The target is a DUF1844 domain-containing protein.

Target sequence: MSGLWTPGGGEPTPPQGNPVPAPEANAGSESEMGPEAAAEMARIRSEIASISVADHIANHAIGLWQLAVIHLTPDTASPTPNLSTINLDEARLAIDAMACLVDGLGSDLGENAETLQEALAQLRLAYVEVSEKINSGN

Starting nanobody binder, numbered sequentially along its chain: EVQLVESGGGVVQPGRSLRLSCAASGFSKMLYVMHWVRQAPGKGLEWIGNIDVFIVTNYNPSLKSLVTISRDDSTNTLYLQMNSLRAEDTAIYYCARSSVFSEEIAYWGKGTLVTVSS

Modelled complex:
């Protein structure tokens, strides 16, 4: 498998390194929230609200797609392909979750629907191919 | 329908910088590996680099210090920034895409001509 088509030795980012901690839990309820922090929070809320829910859902579906890709492809950043992130059970869960959003909502996803359906189809084919390699013993 | 359209080419003086754009339609660049490739007159194709679905960039080692690839997902546009241009950078510049699961670049733009000339 040569998942890299670059002569320079492509280096897909290894999987998960460093999740960001949850936001401060006490900021909104403490007496120390100043007017600038409240205004910033209101601005952030307004920005989120200005994006359609369908577009938010499409971004979540893309995130699930990316998780499935990580679990179906080797990390080839080193001279020896690193297979540590391949995991068919995790890939299947991500694919099934994406399918719930994409197939369940259909055209309600608007202009993103066709692109996400194509992405899901790519994953399903890749899942079958990887599964068949493992079942055949290589 | 998939389309890739490069722009930003033209005549530029040596030593200057130039940014090329590639507008995509019919697909999301977030789902594909996007490449820049060039072809100088009378020469073969030379791969410049790519940007993958995790925004990781890879470059031809001989060009790495001279180029930067980026994308803007809100406008579905791929960019190639080229610095310190030389006459040898005169070429037709193509953007292209490949699937994450395939080694082969399967879809190409029409190209934009860059001429580096005093």
């Amino acid at each position: 498998m040569s998942g890299l088509w670059t002569p320079g030795g492509g280096e897909p980012t290894p999987p998960q390194g460093n999740p960001v901690p949850a936001p401060e839990a006490n900021a909104g309820s403490e007496s120390e929230m100043g007017p600038e922090a409240a205004a910033e929070m209101a601005r952030i809320r307004s920005e989120i609200a200005s994006i359609s829910v369908a577009d938010h859902i499409a971004n979540h579906a893309i995130g699930l797609w990316q998780l499935a890709v990580i679990h179906l492809t080797p990390d080839t950043a080193s001279p020896t392909p690193n297979l540590s992130t391949i995991n068919l059970d995790e890939a299947r869960l991500a694919i099934d979750a994406m399918a719930c959003l994409v197939d369940g909502l259909g055209s309600d996803l608007g202009e993103n629907a066709e692109t996400l359906q194509e992405a899901l189809a790519q994953l399903r084919l890749a899942y079958v191919e990887v599964s068949e390699k493992i079942n055949s013993g290589n | 329908e998939v389309q890739l359209v490069e722009s930003g080419g033209g005549v530029v003086q040596p030593g200057r910088s130039l940014r090329l754009s590639c507008a995509a339609s019919g697909f999301s660049k977030m789902l594909y590996v996007m490449h820049w490739v060039r072809q100088a007159p009378g020469k073969g194709l030379e791969w410049i680099g790519n940007i993958d679905v995790f925004i990781v960039t890879n470059y031809n080692p001989s060009l790495k210090s001279l180029v930067t690839i980026s994308r803007d997902d809100s406008t579905n546009t791929l960019y190639l920034q080229m610095n310190s241009l030389r006459a040898e950078d005169t070429a037709i510049y193509y953007c292209a895409r490949s699937s994450v699961f395939s080694e082969e670049i399967a879809y190409w733009g029409k190209g934009t001509l860059v001429t580096v000339s005093s």

All structures and effects on binding described here are computed, not measured.

## Design 1: Phe54 to Leu

Binder Phe54, in CDR2, rests against target Gln66, Val69 and Ile70. Carrying Phe54 to Leu, the binder is predicted to attach less firmly. The variant cannot be placed reliably, but leucine probably covers this helical patch less well than the broad aromatic ring. The starting design remains the incumbent.

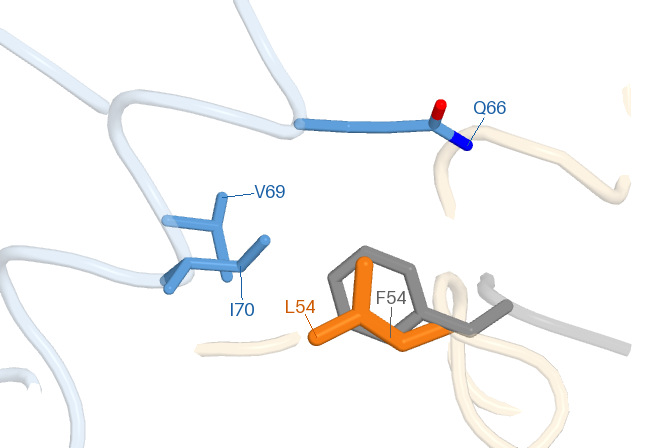
Phe54 to Leu, with the old side chain in gray, the new one in orange, and target Gln66, Val69 and Ile70 in blue. Each close-up shows one of several predicted models, with close polar atoms joined by dashes; only those that persist from model to model count as bonds in the text.

## Design 2: Glu103 to Asn

Binder Glu103, in CDR3, has no stable target contact. Glu103 to Asn is evaluated for its effect on binding, and the predicted call is neutral. Asn103 is equally unengaged, although the binder shifts and its Val100 and Phe101 reach target Val69. The negative charge seems dispensable, and the incumbent stays.

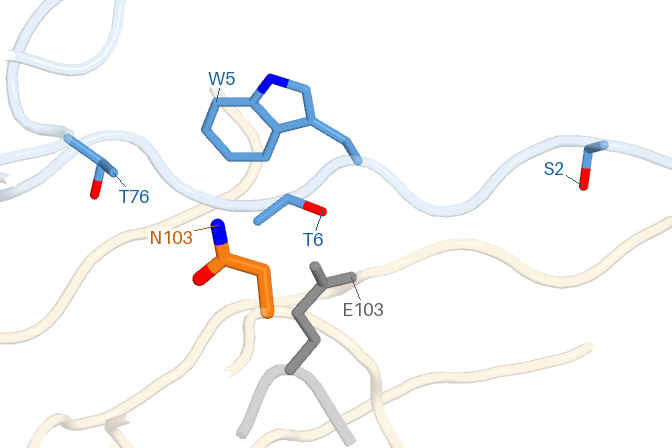
Glu103 to Asn, with target Ser2, Trp5, Thr6 and Thr76.

## Design 3: Val33 to Trp and Val100 to Pro

Binder Val33, in CDR1, makes no lasting contact, while Val100, in CDR3, leans on target Trp65. When introduced together, Val33 to Trp and Val100 to Pro improve predicted binding.

Trp33 finds no steady partner, and Pro100 only grazes target Val69, Thr73 and Gln122. As the pose moves, binder Ser28 meets and hydrogen-bonds to target Thr115, and binder Leu31 trades target Ile62 for Glu118. Proline may stiffen CDR3 in a useful shape, but this design cannot separate the replacements. Both enter the new incumbent.

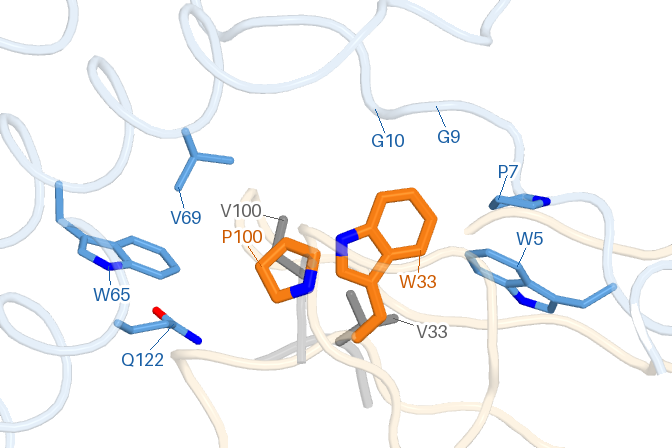
Val33 to Trp and Val100 to Pro, with target residues including Trp5, Trp65, Val69 and Gln122.

## Design 4: Asp52 to Glu

Binder Asp52, in CDR2, has no persistent target contact. Binding is assessed for the Asp52 to Glu variant, which is predicted to bind far less strongly than the incumbent. No reliable pose emerges, so contacts do not explain the loss. With the charge unchanged, the extra length may disturb the loop carrying binder Val53 and Phe54. Asp52 stays.

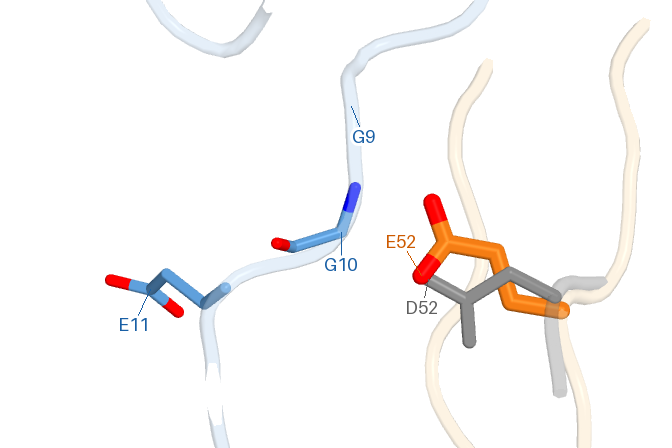
Asp52 to Glu, laid onto the earlier design's pose, with target Gly9, Gly10 and Glu11.

## Design 5: Phe54 to Leu

In the incumbent, now carrying Trp33 and Pro100, Phe54 still covers target Gln66, Val69 and Ile70. Here Phe54 to Leu is strongly unfavorable for predicted binding. The binder's placement is again uncertain, suggesting that the ring matters in both backgrounds. Phe54 is kept.

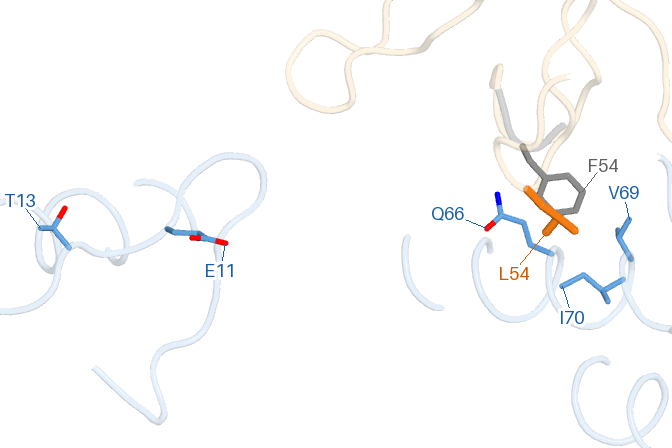
Phe54 to Leu, with target Glu11, Thr13, Gln66, Val69 and Ile70.

## Design 6: Phe27 to Tyr

Binder Phe27, in CDR1, just brushes target Glu118. Carrying Phe27 to Tyr, the binder is expected to attach much less firmly. There is no dependable pose to explain this. One possibility is that the ring supports CDR1 from within, where an added hydroxyl fits poorly. The incumbent is unchanged.

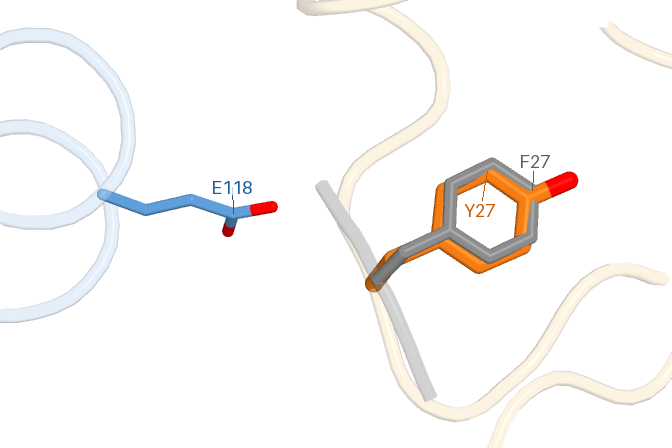
Phe27 to Tyr, laid onto the earlier design's pose, with target Glu118.

## Design 7: Lys29 to Leu

Binder Lys29, in CDR1, has no regular partner on the target. Lys29 to Leu is evaluated for binding, and the computed call is favorable. The pose adjusts, but Leu29 also lacks a partner, so direct contacts do not explain the gain. Exchanging a charged side chain for a nonpolar one may help arrange the neighboring contact residues. This design becomes the incumbent.

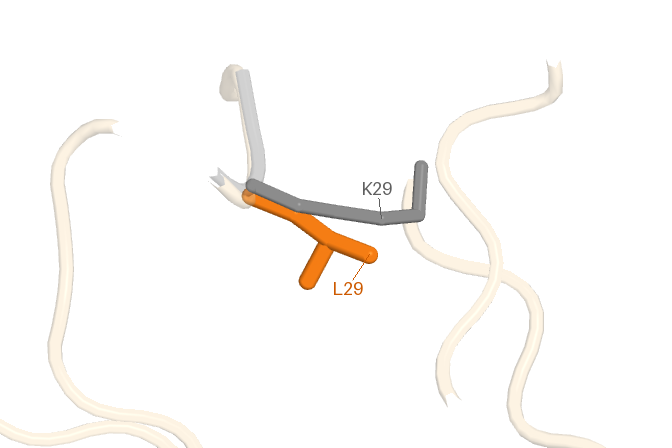
Lys29 to Leu, with no target residue near enough to draw.

## Design 8: Ser28 to Arg and Phe54 to Leu

Binder Ser28, in CDR1, lies against target Thr115 and hydrogen-bonds to it and Glu118. Binder Phe54 covers target Gln66, Val69 and Ile70. When introduced together, Ser28 to Arg and Phe54 to Leu severely impair predicted binding.

Arg28 touches target Thr115 without the hydrogen bonds, Leu54 misses target Val69, and binder Leu31 loses its backbone hydrogen bond to target Gln122. Leu54 alone could account for the drop, so arginine's share is unknown. Neither is kept.

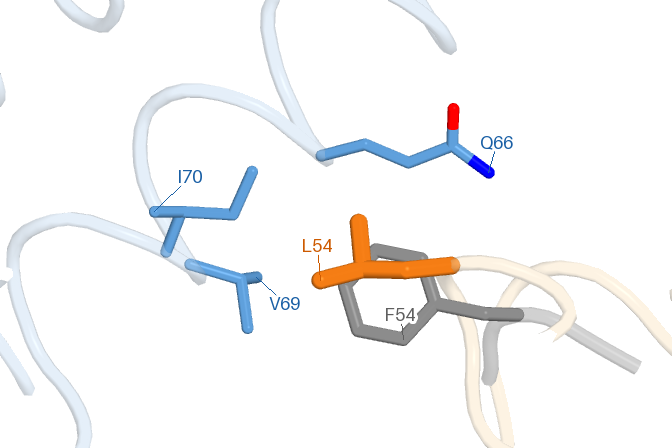
Phe54 to Leu, with target Gln66, Val69 and Ile70.

## Design 9: Trp33 to Val

Binder Trp33 still has no stable target contact. Binding is assessed for Trp33 to Val, which restores the starting residue, and the variant is predicted to bind more strongly than the incumbent. Val33 makes no steady contact either, so the cause is presumably indirect, perhaps less crowding between loops. This hints that Pro100 drove the gain in design 3. The new incumbent carries Leu29, Val33 and Pro100.

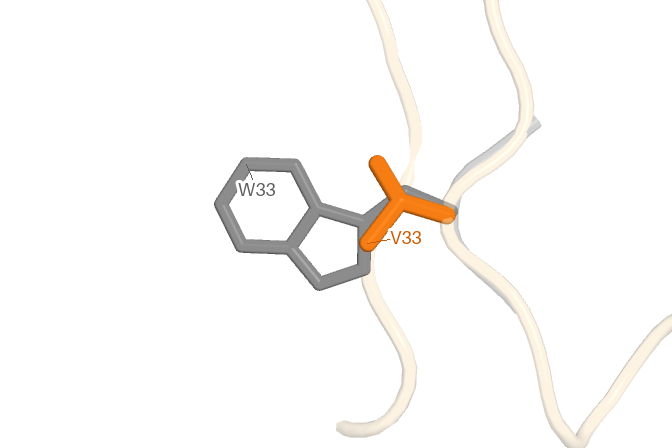
Trp33 to Val, with no target residue near enough to draw.

## Design 10: Leu31 to Ile

Binder Leu31, in CDR1, nestles against target Trp65, Glu118 and Ala119, with a backbone hydrogen bond to Gln122. Leu31 to Ile is about neutral for predicted binding.

Ile31 keeps those contacts and adds target Thr115. Binder Tyr32 settles against target Glu118 and binder Pro100 against target Trp65, while binder Ser28 loses its hydrogen bonds. The added packing may offset that loss, and either nonpolar isomer seems to fit. The incumbent retains Leu31.

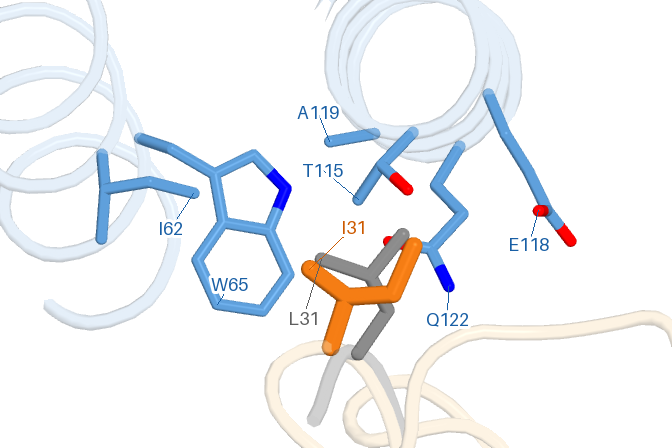
Leu31 to Ile, with target Ile62, Trp65, Thr115, Glu118, Ala119 and Gln122.

## Design 11: Ser28 to Tyr

The incumbent's Ser28 hydrogen-bonds to target Thr115 and Glu118, including a backbone bond to the latter. Carrying Ser28 to Tyr, the binder is predicted to attach far less firmly. Tyr28 touches both residues in an altered pose but bonds to neither. Its hydroxyl probably sits too far from the backbone to substitute for serine's. Ser28 stays.

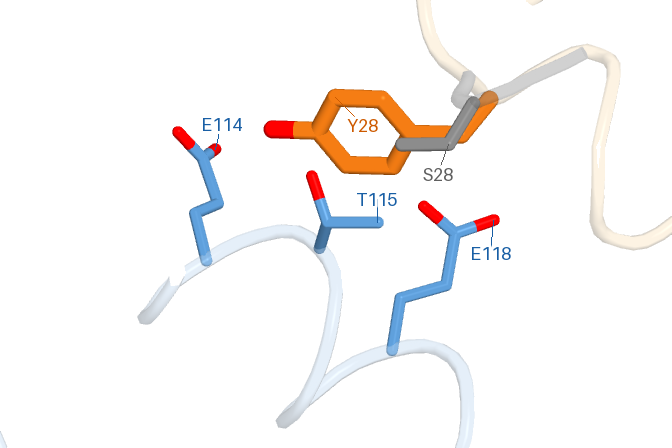
Ser28 to Tyr, with target Glu114, Thr115 and Glu118.

## Design 12: Tyr32 to Leu

Binder Tyr32, in CDR1, only skims target Glu118 and Gln122. Tyr32 to Leu is evaluated for binding, and the predicted call is strongly unfavorable. Leu32 retains a faint contact with target Gln122, and so small a change hardly explains the result. Tyrosine may brace the loop or better suit these polar neighbors. The incumbent stands.

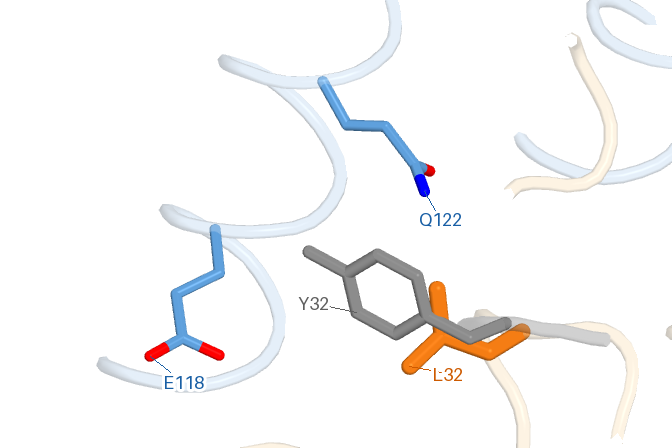
Tyr32 to Leu, with target Glu118 and Gln122.

## Design 13: Ser28 to Leu

Binder Ser28 holds its hydrogen bonds to target Thr115 and Glu118. When introduced into this binder, Ser28 to Leu greatly impairs modelled binding.

Leu28 merely rests on target Thr115, and the binder moves. Its Pro100 gains target Trp65, but its Leu31 loses target Glu118, Ala119 and the backbone bond to Gln122. A bulkier side chain with no hydroxyl likely pushes CDR1 off this helix. The replacement is dropped.

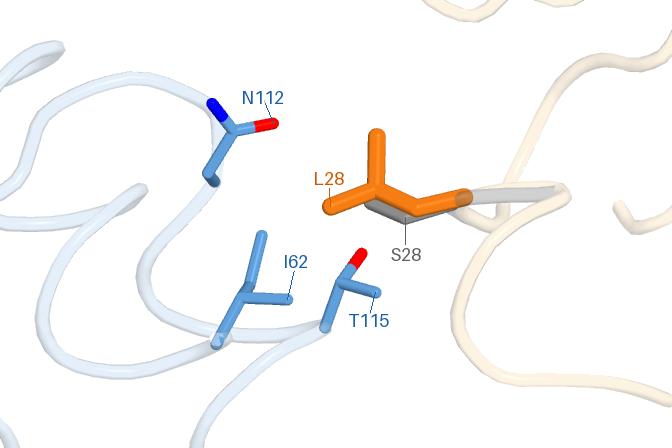
Ser28 to Leu, with the old binder laid onto the new pose, and target Ile62, Asn112 and Thr115.

## Design 14: Ser28 to Thr

Binder Ser28, bonded to target Thr115 and Glu118, now becomes threonine. Binding is assessed, and the variant is predicted to bind about as strongly as the incumbent. Thr28 preserves those hydrogen bonds and fits against target Thr115, although binder Val53 loses its backbone bond to target Gln66. A compact side chain with a hydroxyl appears sufficient. The incumbent keeps Ser28.

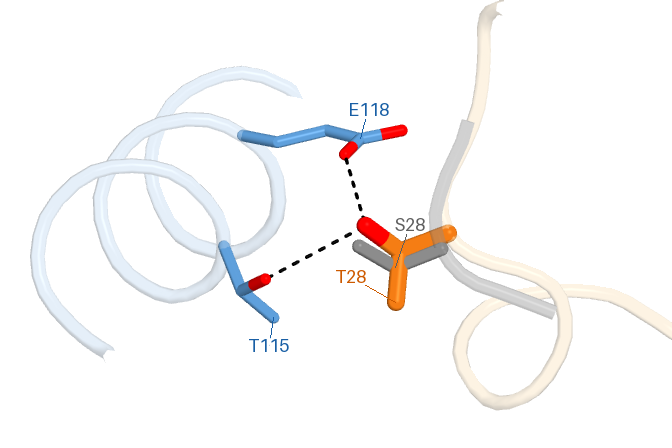
Ser28 to Thr, with target Thr115 and Glu118.

## Design 15: Ser28 to Tyr and Phe101 to Trp

Binder Ser28 bonds to target Thr115 and Glu118, while Phe101, in CDR3, sits among target Val69, Leu72, Thr73, Gln122 and Ala126. Ser28 to Tyr with Phe101 to Trp is highly unfavorable for predicted binding.

Tyr28 touches target Thr115 without hydrogen bonds, and Trp101 keeps only target Gln122 and Ala126. The larger ring may fit poorly, but Tyr28 alone already brings a large predicted loss, leaving tryptophan's effect unresolved. Neither is carried forward.

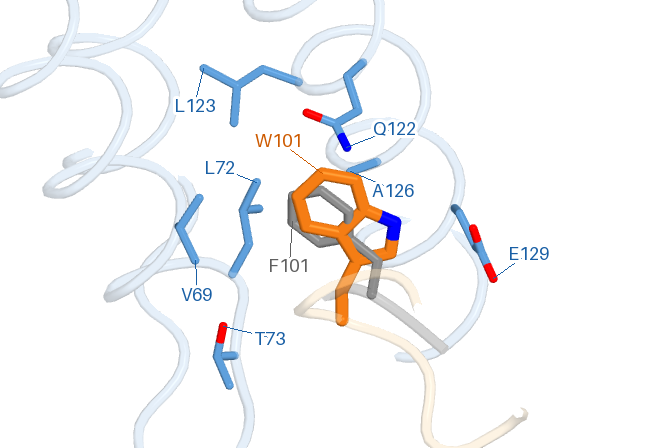
Phe101 to Trp, with target residues including Val69, Leu72, Thr73, Gln122 and Ala126.

## What the predictions favor

Design 9 ranks best. It differs from the start by Lys29 to Leu and Val100 to Pro and is predicted to bind far better, with moderate confidence in its modelled interface.

Final sequence: EVQLVESGGGVVQPGRSLRLSCAASGFSLMLYVMHWVRQAPGKGLEWIGNIDVFIVTNYNPSLKSLVTISRDDSTNTLYLQMNSLRAEDTAIYYCARSSPFSEEIAYWGKGTLVTVSS

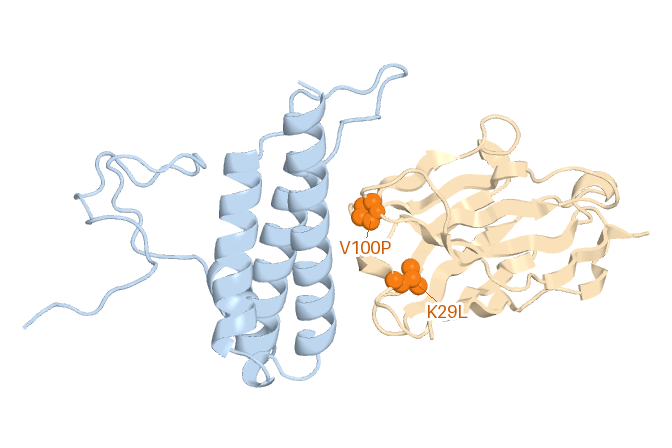
The final complex, with the target in pale blue, the binder in pale orange and the side chains that differ from the start as orange spheres.

The predictions favor a largely nonpolar grip on the target's helices. Binder Phe54 covers target Gln66, Val69 and Ile70, and binder Phe101 spans target Val69, Leu72, Thr73, Gln122 and Ala126. Binder Met30 meets target Ile62, while binder Leu31 and Val53 share target Trp65 and form backbone hydrogen bonds to Gln122 and Gln66, respectively. Isoleucine serves about equally at position 31. Binder position 28 is best filled by serine or threonine, small enough to hydrogen-bond with target Thr115 and Glu118.

Among binder residues with little direct contact, the predictions favor Phe27, Leu29, Tyr32, Val33, Asp52 and probably Pro100. They disfavor bulky residues at 28, leucine at 32 or 54, and even the conservative replacements Phe27 to Tyr and Asp52 to Glu.